A tryptophan sits in a loop beside a helical patch of glutamates and leucines on the ATPase subunit of a phage terminase from Salmonella enterica I. That surface is the target, and the binder is an antibody Fv, with residues numbered sequentially along each chain.

The target sequence: MAKYSDELKEAARTLYIKSWTPKDIAQELNIPPRTIYHWADVGKWASLLPVESVENVIARRIDPCC

The starting antibody: VH: QVQLQESGPGLVKPSETLSLTCTVSGGSISGGYIYWGWIRQPPGKGLEWIGSISSSGSTNYNPSLKSRVTISVDTSKNQFSLKMNSMTAADTAVYYCARILWLLLPSYGGSFFVKLGYWGQGTLVTVSS VL: QSALTQPPSVSGAPGQRVAISCTGSSANIGAGGSVHWYQQLPRTAPKLLIYGNSNRRSGVPDRFSGSQSGTSASLVITGLQPEDEADYFCQSFDPSSKALVFGTGTKVTVL

Computed backbone of the complex, before any changes:
């Protein structure tokens, strides 16, 4: 299976910074949610959010989908 | 998940105004980088983008149609609409509404990622006396 | 606005390879407009097939592939199946006019 393109990964990151949830990003871009969570973790995407949004992301990470 | 449904009259007389509404269900019309578009297709022919609108009311129109097209949004009804004045037989087409993801990706060389992931079923509009 | 140019039709026997070209310009594909492909079965709405030049939408068979180079793009169908008989449209974006640009459309016929 081919890896996802860097363009698609940047699209996911762009949506994440605009406060899209990983599940919504996954559905919009047809990417498994696990991949979005992985990219956000490795790329430290939560550090790019406003303070209030970082707290919301941390709360979601404490109670992950699976 | 997100579903779109066109509604409006299927028959319009020449010189009159077409008015169509698209109802969005299974998701909010509001969303960052989401635009809502109208596309038409004359029978047996290709697709033509008419215009698009964001939930905040920002519009873009096909330059060839701009003088007679107005697109509007009503976030309280989860709907957006098309008005097209001065209809002629050449405007006979299937009219689609669609959900558009509209991204500028600056760190990827400034690429423009503008795709239509969700379409309505389409509604035939015939312009006839 | 300029349409992207596609051949009006292509055909192939089952199992064969067909390719659909999508010729744009420096104003759209050449200006960084990513290419998306839509399949339109008879009497239905278009469906997104390939997006961001080469990414298949979920449920799209891997016999469909997309590519982009310069001001042009291509959709390739290998192992052609009868259910692939449809119209195919490419689409890009012109940033100067802020316009969506569709291809002229290609009818794929399975012989």
């Amino acid at each position: 299976m081919a890896k996802y393109s860097d363009e698609l990964k940047e699209a996911a990151r762009t949506l994440y910074i605009k406060s899209w949830t990983p599940k919504d990003i996954a559905q919009e871009l047809n990417i498994p949610p696990r991949t979005i969570y992985h990219w956000a973790d490795v790329g430290k995407w939560a550090s790019l959010l406003p303070v209030e949004s970082v707290e919301n992301v941390i709360a979601r990470r404490i109670d992950p989908c699976c | 998940q997100v579903q779109l449904q066109e509604s409006g009259p299927g028959l319009v007389k020449p010189s009159e105004t077409l008015s169509l509404t698209c109802t969005v269900s299974g998701g909010s019309i509001s969303g960052g980088y989401i635009y809502w578009g109208w596309i038409r297709q004359p029978p047996g022919k290709g697709l033509e983008w008419i215009g698009s609108i964001s939930s905040s009311g920002s519009t873009n129109y096909n330059p060839s149609l701009k003088s007679r097209v107005t697109i509007s949004v009503d976030t309280s009804k989860n709907q957006f609409s098309l008005k097209m004045n001065s209809m002629t037989a050449a405007d006979t087409a299937v009219y689609y509404c669609a959900r558009i993801l509209w991204l500028l990706l600056p760190s990827y060389g400034g690429s423009f990622f503008v795709k239509l992931g969700y379409w309505g079923q389409g509604t035939l509009v015939t312009v006839s006396s | 606005q300029s349409a992207l140019t596609q051949p009006p039709s292509v055909s192939g026997a089952p199992g064969q390879r067909v390719a659909i070209s999508c010729t744009g310009s420096s104003a759209n594909i050449g200006a960084g407009g990513s290419v998306h492909w839509y399949q339109q079965l008879p009497r239905t709405a278009p469906k997104l097939l390939i997006y961001g030049n080469s990414n298949r939408r979920s449920g799209v068979p891997d016999r469909f592939s997309g590519s982009q180079s310069g001001t042009s793009a291509s959709l390739v169908i290998t192992g052609l199946q009868p259910e692939d008989e449809a119209d195919y449209f490419c689409q890009s974006f012109d940033p100067s006019s802020k316009a969506l640009v569709f291809g002229t459309g290609t009818k794929v016929t399975v012989l």

Every structure and outcome here is a model's prediction, and none has been checked by experiment.

At the outset, heavy G32 and I34 meet the tryptophan, target W20. The long heavy CDR3 runs across the target from E7 and E10 to E28, while light Y51 lies against target L8 and L29. Each mutant is built on the best design so far, the incumbent, and judged against it.

What does light G52N do? This CDR2 glycine only grazes target E7. Predicted affinity decreases, and the starting design stays. The mutant has no reliable pose to inspect, but asparagine may crowd a spot where glycine needs almost no room.

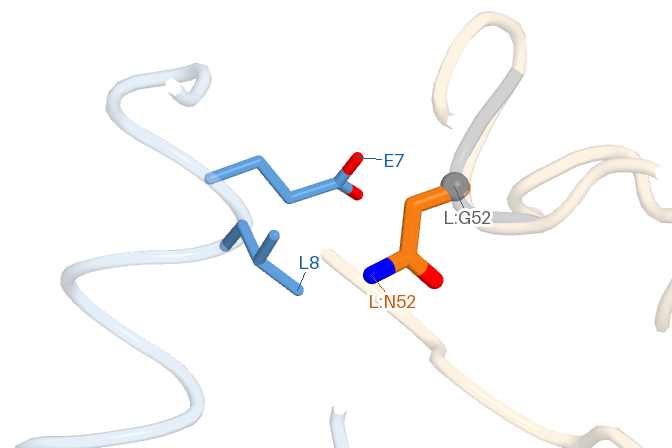
Light G52N overlaid on the incumbent's pose near target E7 and L8, with the old side chain in gray, the new one in orange and target residues in blue. Dashes in these pictures mark polar contacts in a single prediction; the text goes by what most predictions agree on, which may be fewer bonds.

How does heavy I34M fare? The CDR1 isoleucine rests against target W20. The prediction hardly moves, so isoleucine stays. Methionine keeps the contact, and heavy F113 now reaches target L29. Either hydrophobic side chain seems able to cover the tryptophan's ring.

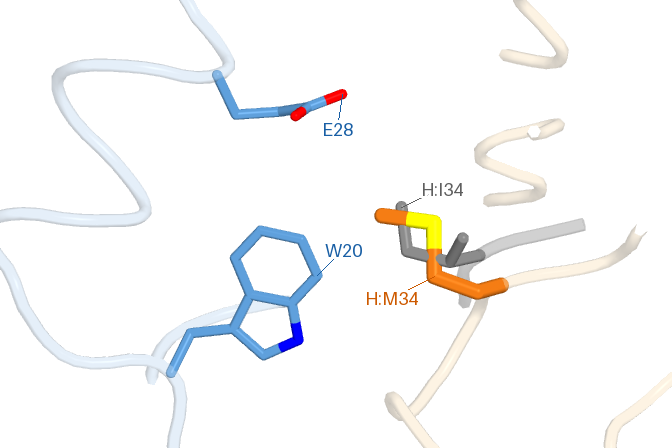
Heavy I34M with target W20 and E28.

What about light A31G? This CDR1 alanine has no consistent contact with the target. The result is a predicted gain, and the mutant becomes the incumbent. Glycine makes no steady contact either, and heavy Y108 stops leaning on target E7. The contacts don't explain the improvement.

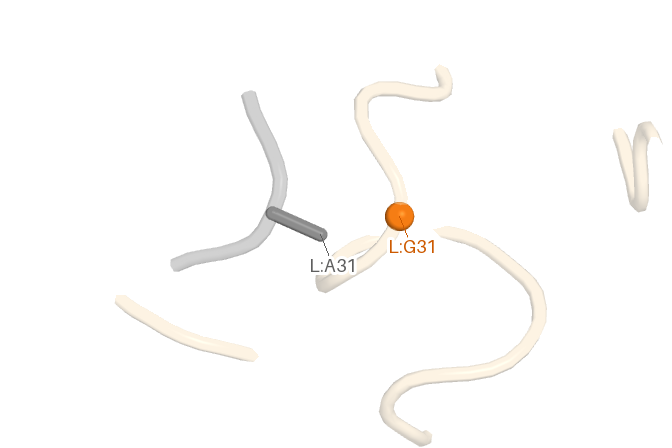
Light A31G, with no target residue close enough to draw.

What happens with heavy K115M? The CDR3 lysine forms a salt bridge with target E28 and a hydrogen bond to its backbone. Predicted affinity decreases sharply, and the model cannot place the mutant with confidence. Methionine has similar reach but no charged amine, so the likely cost is the loss of those polar bonds.

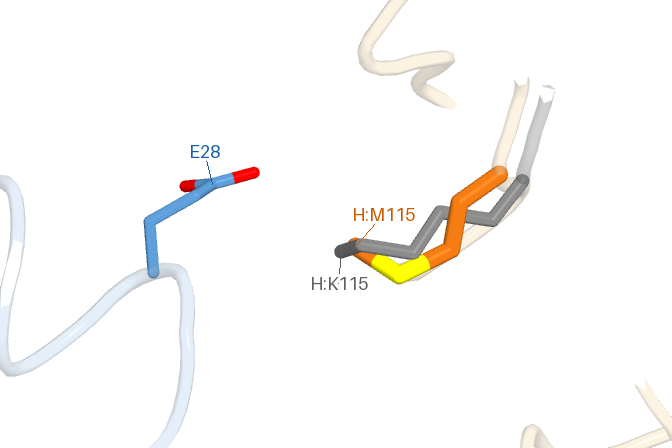
Heavy K115M with target E28.

And heavy R99Y? This CDR3 arginine also makes a salt bridge with target E28. A large predicted loss follows, with no dependable pose. Tyrosine can donate a hydrogen bond, but it lacks the positive charge that probably matters beside this glutamate.

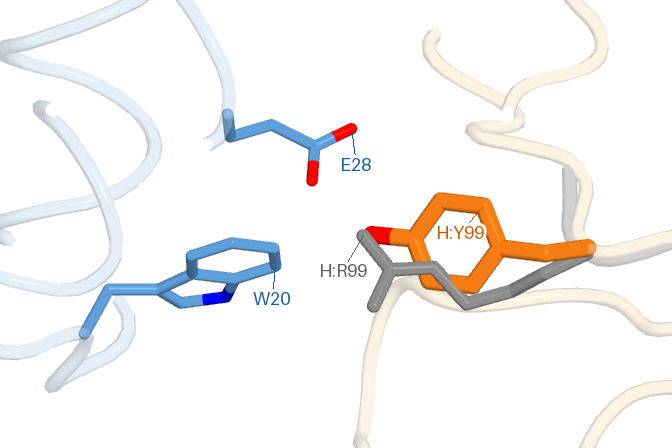
Heavy R99Y overlaid on the incumbent's pose near target W20 and E28.

What comes of heavy L105I? The CDR3 leucine nestles against target E7, E10 and A11. Predicted affinity decreases, so leucine stays. Isoleucine touches the same residues, and contacts even appear nearby: heavy L103 meets target T14, heavy S107 leans on E10, and heavy Y108 hydrogen-bonds to the backbone of E7. These don't account for the loss, though branching closer to the backbone may fit the helix less comfortably.

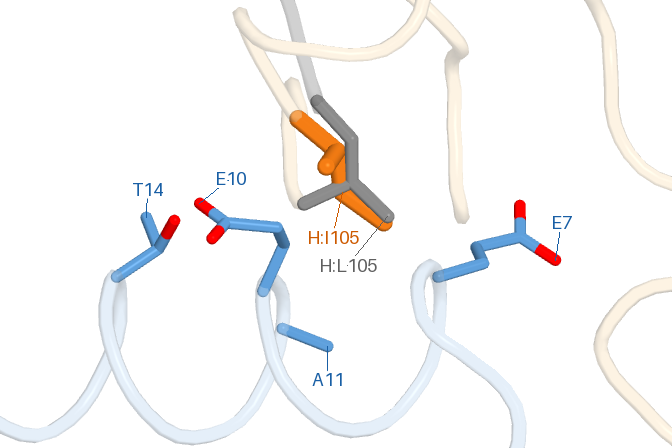
Heavy L105I with target E7, E10, A11 and T14.

How about heavy R99T? This returns to the arginine paired with target E28. The predicted loss is large, and the pose is uncertain. Threonine is small and tyrosine bulky, yet both are neutral, which points to the missing salt bridge as the shared cause.

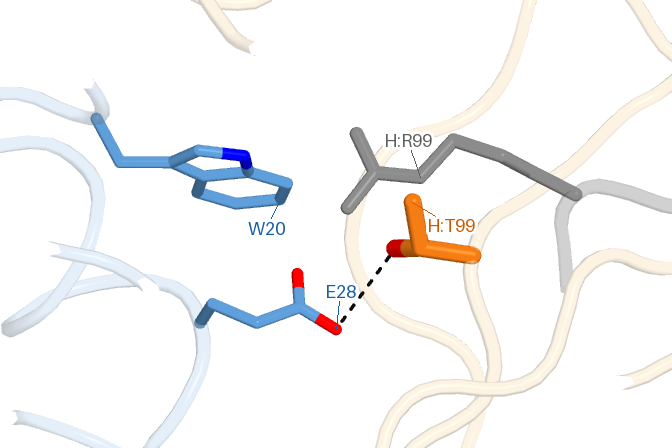
Heavy R99T with target W20 and E28.

What does heavy L105W bring? Tryptophan replaces the leucine lying on target E7, E10 and A11. Predicted affinity falls steeply, and no trustworthy pose emerges. The rigid double ring is probably a poor match for the space against the helix.

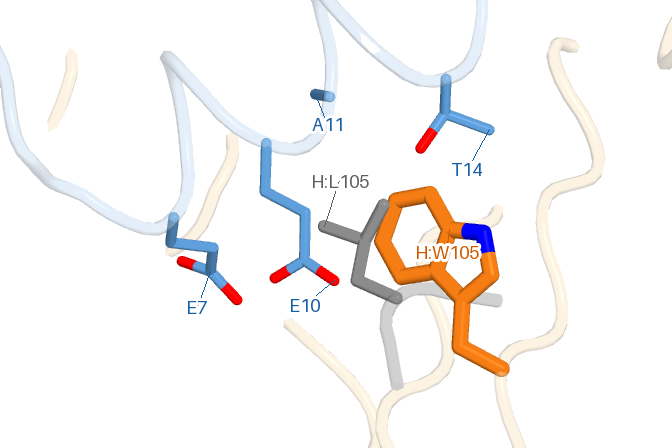
Heavy L105W overlaid on the incumbent's pose near target E7, E10, A11 and T14.

And heavy L105A? The same leucine, on target E7, E10 and A11, shrinks to a methyl group. This too is a large predicted loss without a settled pose. Alanine likely cannot reach target A11 and the glutamates' carbon stems as leucine does, so size appears to matter in both directions.

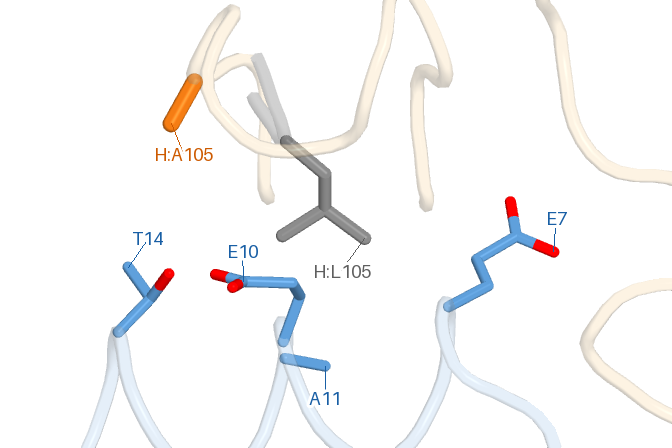
Heavy L105A with target E7, E10, A11 and T14.

Where does heavy G26S lead? This CDR1 glycine has no lasting contact with the target. Predicted affinity is essentially unchanged, and the incumbent stands. Serine makes no steady contact either. Elsewhere, heavy P106 meets target E10 and heavy Y108 comes off D6, to no evident net effect.

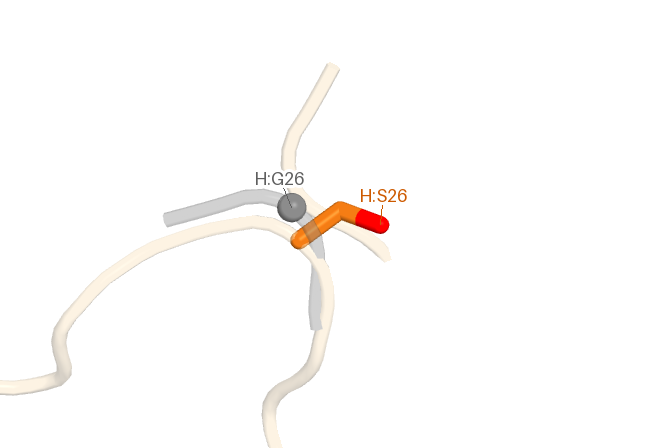
Heavy G26S, with no target residue close enough to draw.

What about heavy L105F? Phenylalanine takes the leucine's place against target E7, E10 and A11. Predicted affinity decreases greatly, and the model finds no convincing pose. With alanine, isoleucine and both aromatics all behind leucine, hydrophobicity alone is evidently not enough: the site seems to select for shape.

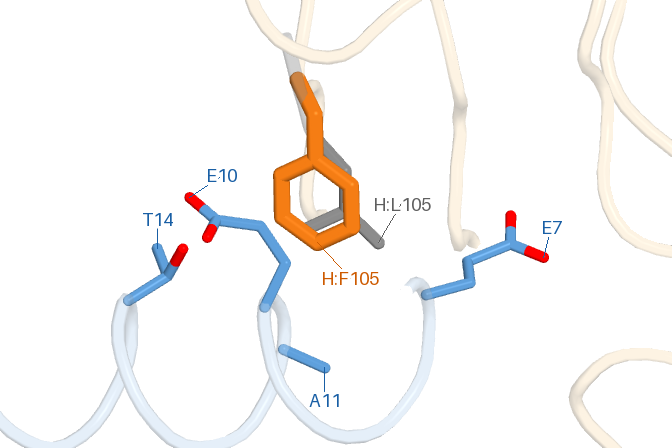
Heavy L105F with target E7, E10, A11 and T14.

How does light N55V turn out? In the incumbent, this CDR2 asparagine sits against target L8. There is no clear predicted change, so asparagine remains. Valine gives up that contact and only brushes target L29, suggesting that this position contributes little.

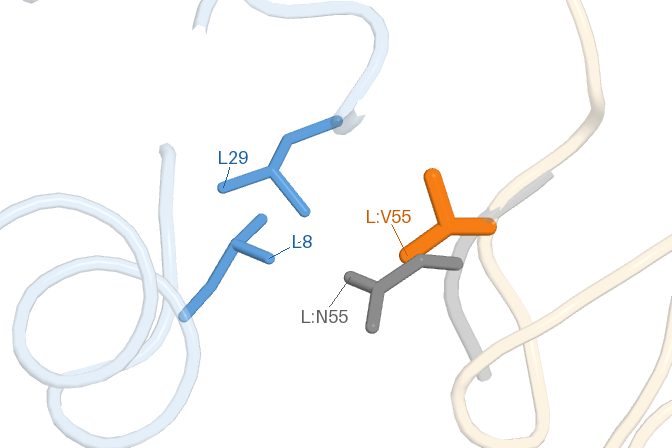
Light N55V with target L8 and L29.

What follows from heavy F113L? This CDR3 phenylalanine touched target E7 in the starting design but has no steady contact in the incumbent. Predicted affinity increases, and the mutation is carried forward alongside light A31G. Leucine has no consistent contact of its own, but light Y51 regains its starting contact with target L8. Perhaps the smaller side chain lets its neighbours settle more closely.

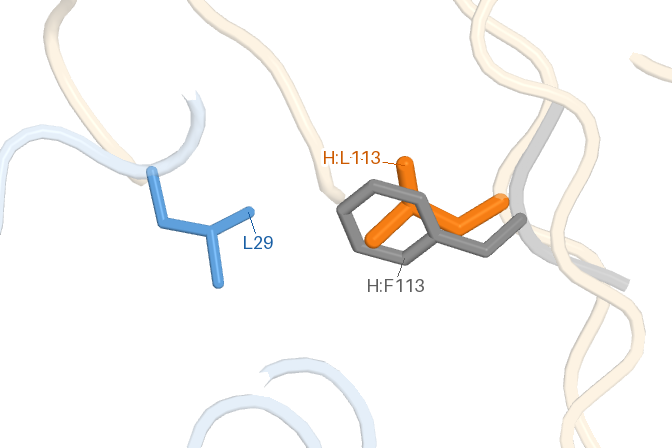
Heavy F113L with target L29.

What happens with heavy Y33G? The CDR1 tyrosine lies across target T14, L15 and K18, and glycine has no side chain. The mutant shows a predicted gain and takes over as incumbent. Glycine only skims K18, but heavy L103 now rests against that lysine. The ring may have been in the way of CDR3, so a residue with visible contacts is not necessarily helping.

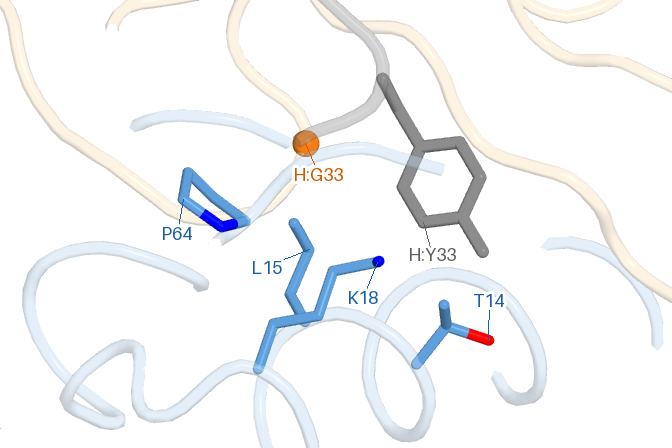
Heavy Y33G with target T14, L15, K18 and P64.

How does heavy L101F do? This CDR3 leucine is tucked against target W20 and E28. The outcome is a large predicted loss, with no reliable pose. A phenyl ring could in principle stack on tryptophan, but here it probably lacks room and may disturb the neighbouring salt bridges.

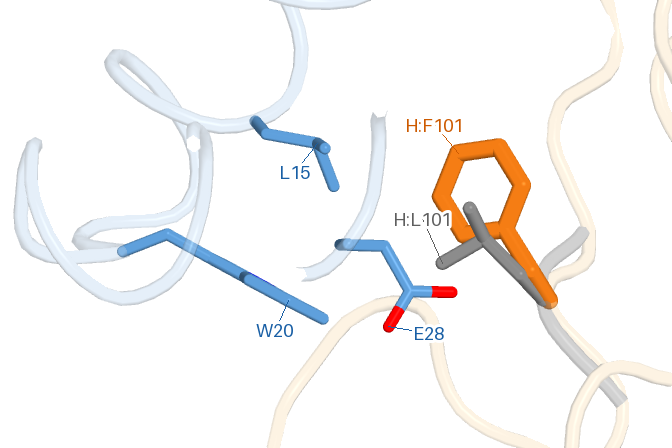
Heavy L101F overlaid on the incumbent's pose near target L15, W20 and E28.

And heavy L101Y? Tyrosine replaces the same leucine beside target W20 and E28. Again predicted affinity drops sharply and the pose is unresolved. Adding a hydroxyl offers no rescue, consistent with the ring itself being the problem.

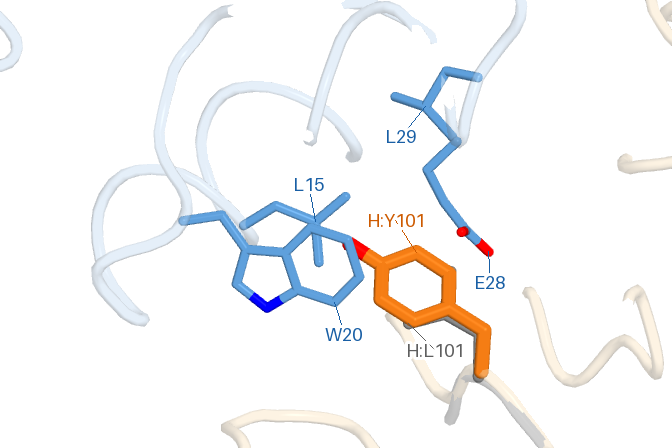
Heavy L101Y overlaid on the incumbent's pose near target L15, W20, E28 and L29.

What does light R57P do? The CDR2 arginine makes only glancing contact with target N30. Predicted affinity holds about level, and arginine is kept. Proline touches N30 just as lightly, while heavy S111 loses its hydrogen bond to target E7. Unlike the charges facing E28, this peripheral one appears dispensable.

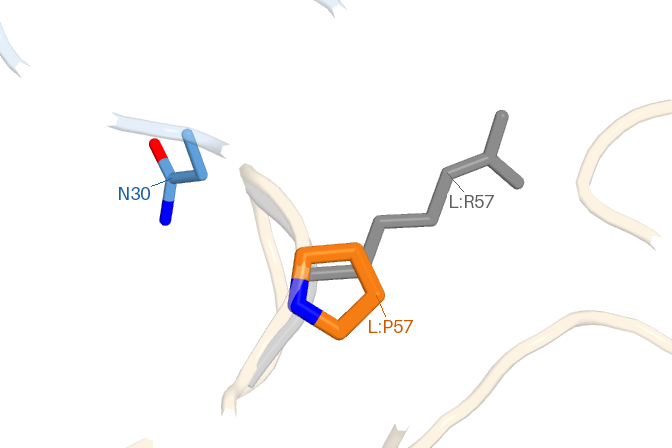
Light R57P with target N30.

What comes of heavy S111G? The CDR3 serine hydrogen-bonds to target E7. The prediction is much the same, so the incumbent stays. Glycine makes no steady contact, which suggests the bond is worth little, perhaps because water can serve the glutamate equally well.

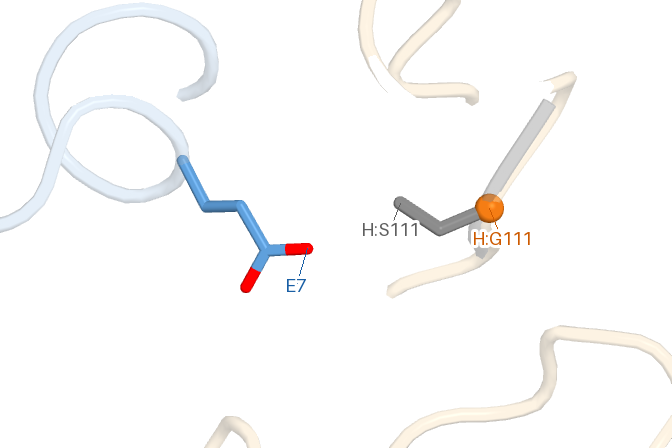
Heavy S111G with target E7.

The best design overall combines light A31G, heavy F113L and heavy Y33G. Its interface is modelled with confidence, and it represents a large predicted gain over the start.

Its sequence: VH: QVQLQESGPGLVKPSETLSLTCTVSGGSISGGGIYWGWIRQPPGKGLEWIGSISSSGSTNYNPSLKSRVTISVDTSKNQFSLKMNSMTAADTAVYYCARILWLLLPSYGGSFLVKLGYWGQGTLVTVSS VL: QSALTQPPSVSGAPGQRVAISCTGSSANIGGGGSVHWYQQLPRTAPKLLIYGNSNRRSGVPDRFSGSQSGTSASLVITGLQPEDEADYFCQSFDPSSKALVFGTGTKVTVL

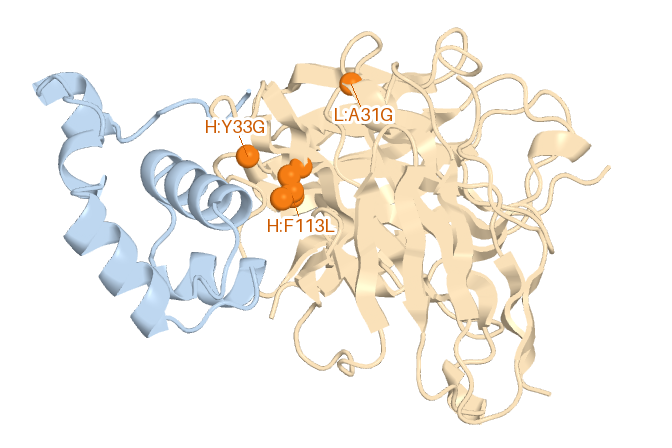
The final complex, with the target in pale blue, the binder in pale orange and the side chains that differ from the start as orange spheres.

So what does this target want? The predictions favor positive charge facing target E28, supplied by both heavy R99 and K115. They favor leucine at heavy 101, against target W20 and E28, and at heavy 105, against E7, E10 and A11. Heavy 34 accepts either isoleucine or methionine over W20.

Other contacts in the final model were never mutated, so their worth is less certain. Heavy L103 covers target A11, L15 and K18, and heavy S107 hydrogen-bonds to E10. Heavy Y108 lies along D6, E7 and E10, and light Y51 covers L8 and L29.

Around this core, the predictions favor less bulk: glycine at heavy 33 and light 31, leucine at heavy 113, and the original glycine at light 52. They argue against neutral replacements for the partners of E28, aromatic rings at heavy 101 or 105, and shrinking or rebranching the leucine at heavy 105.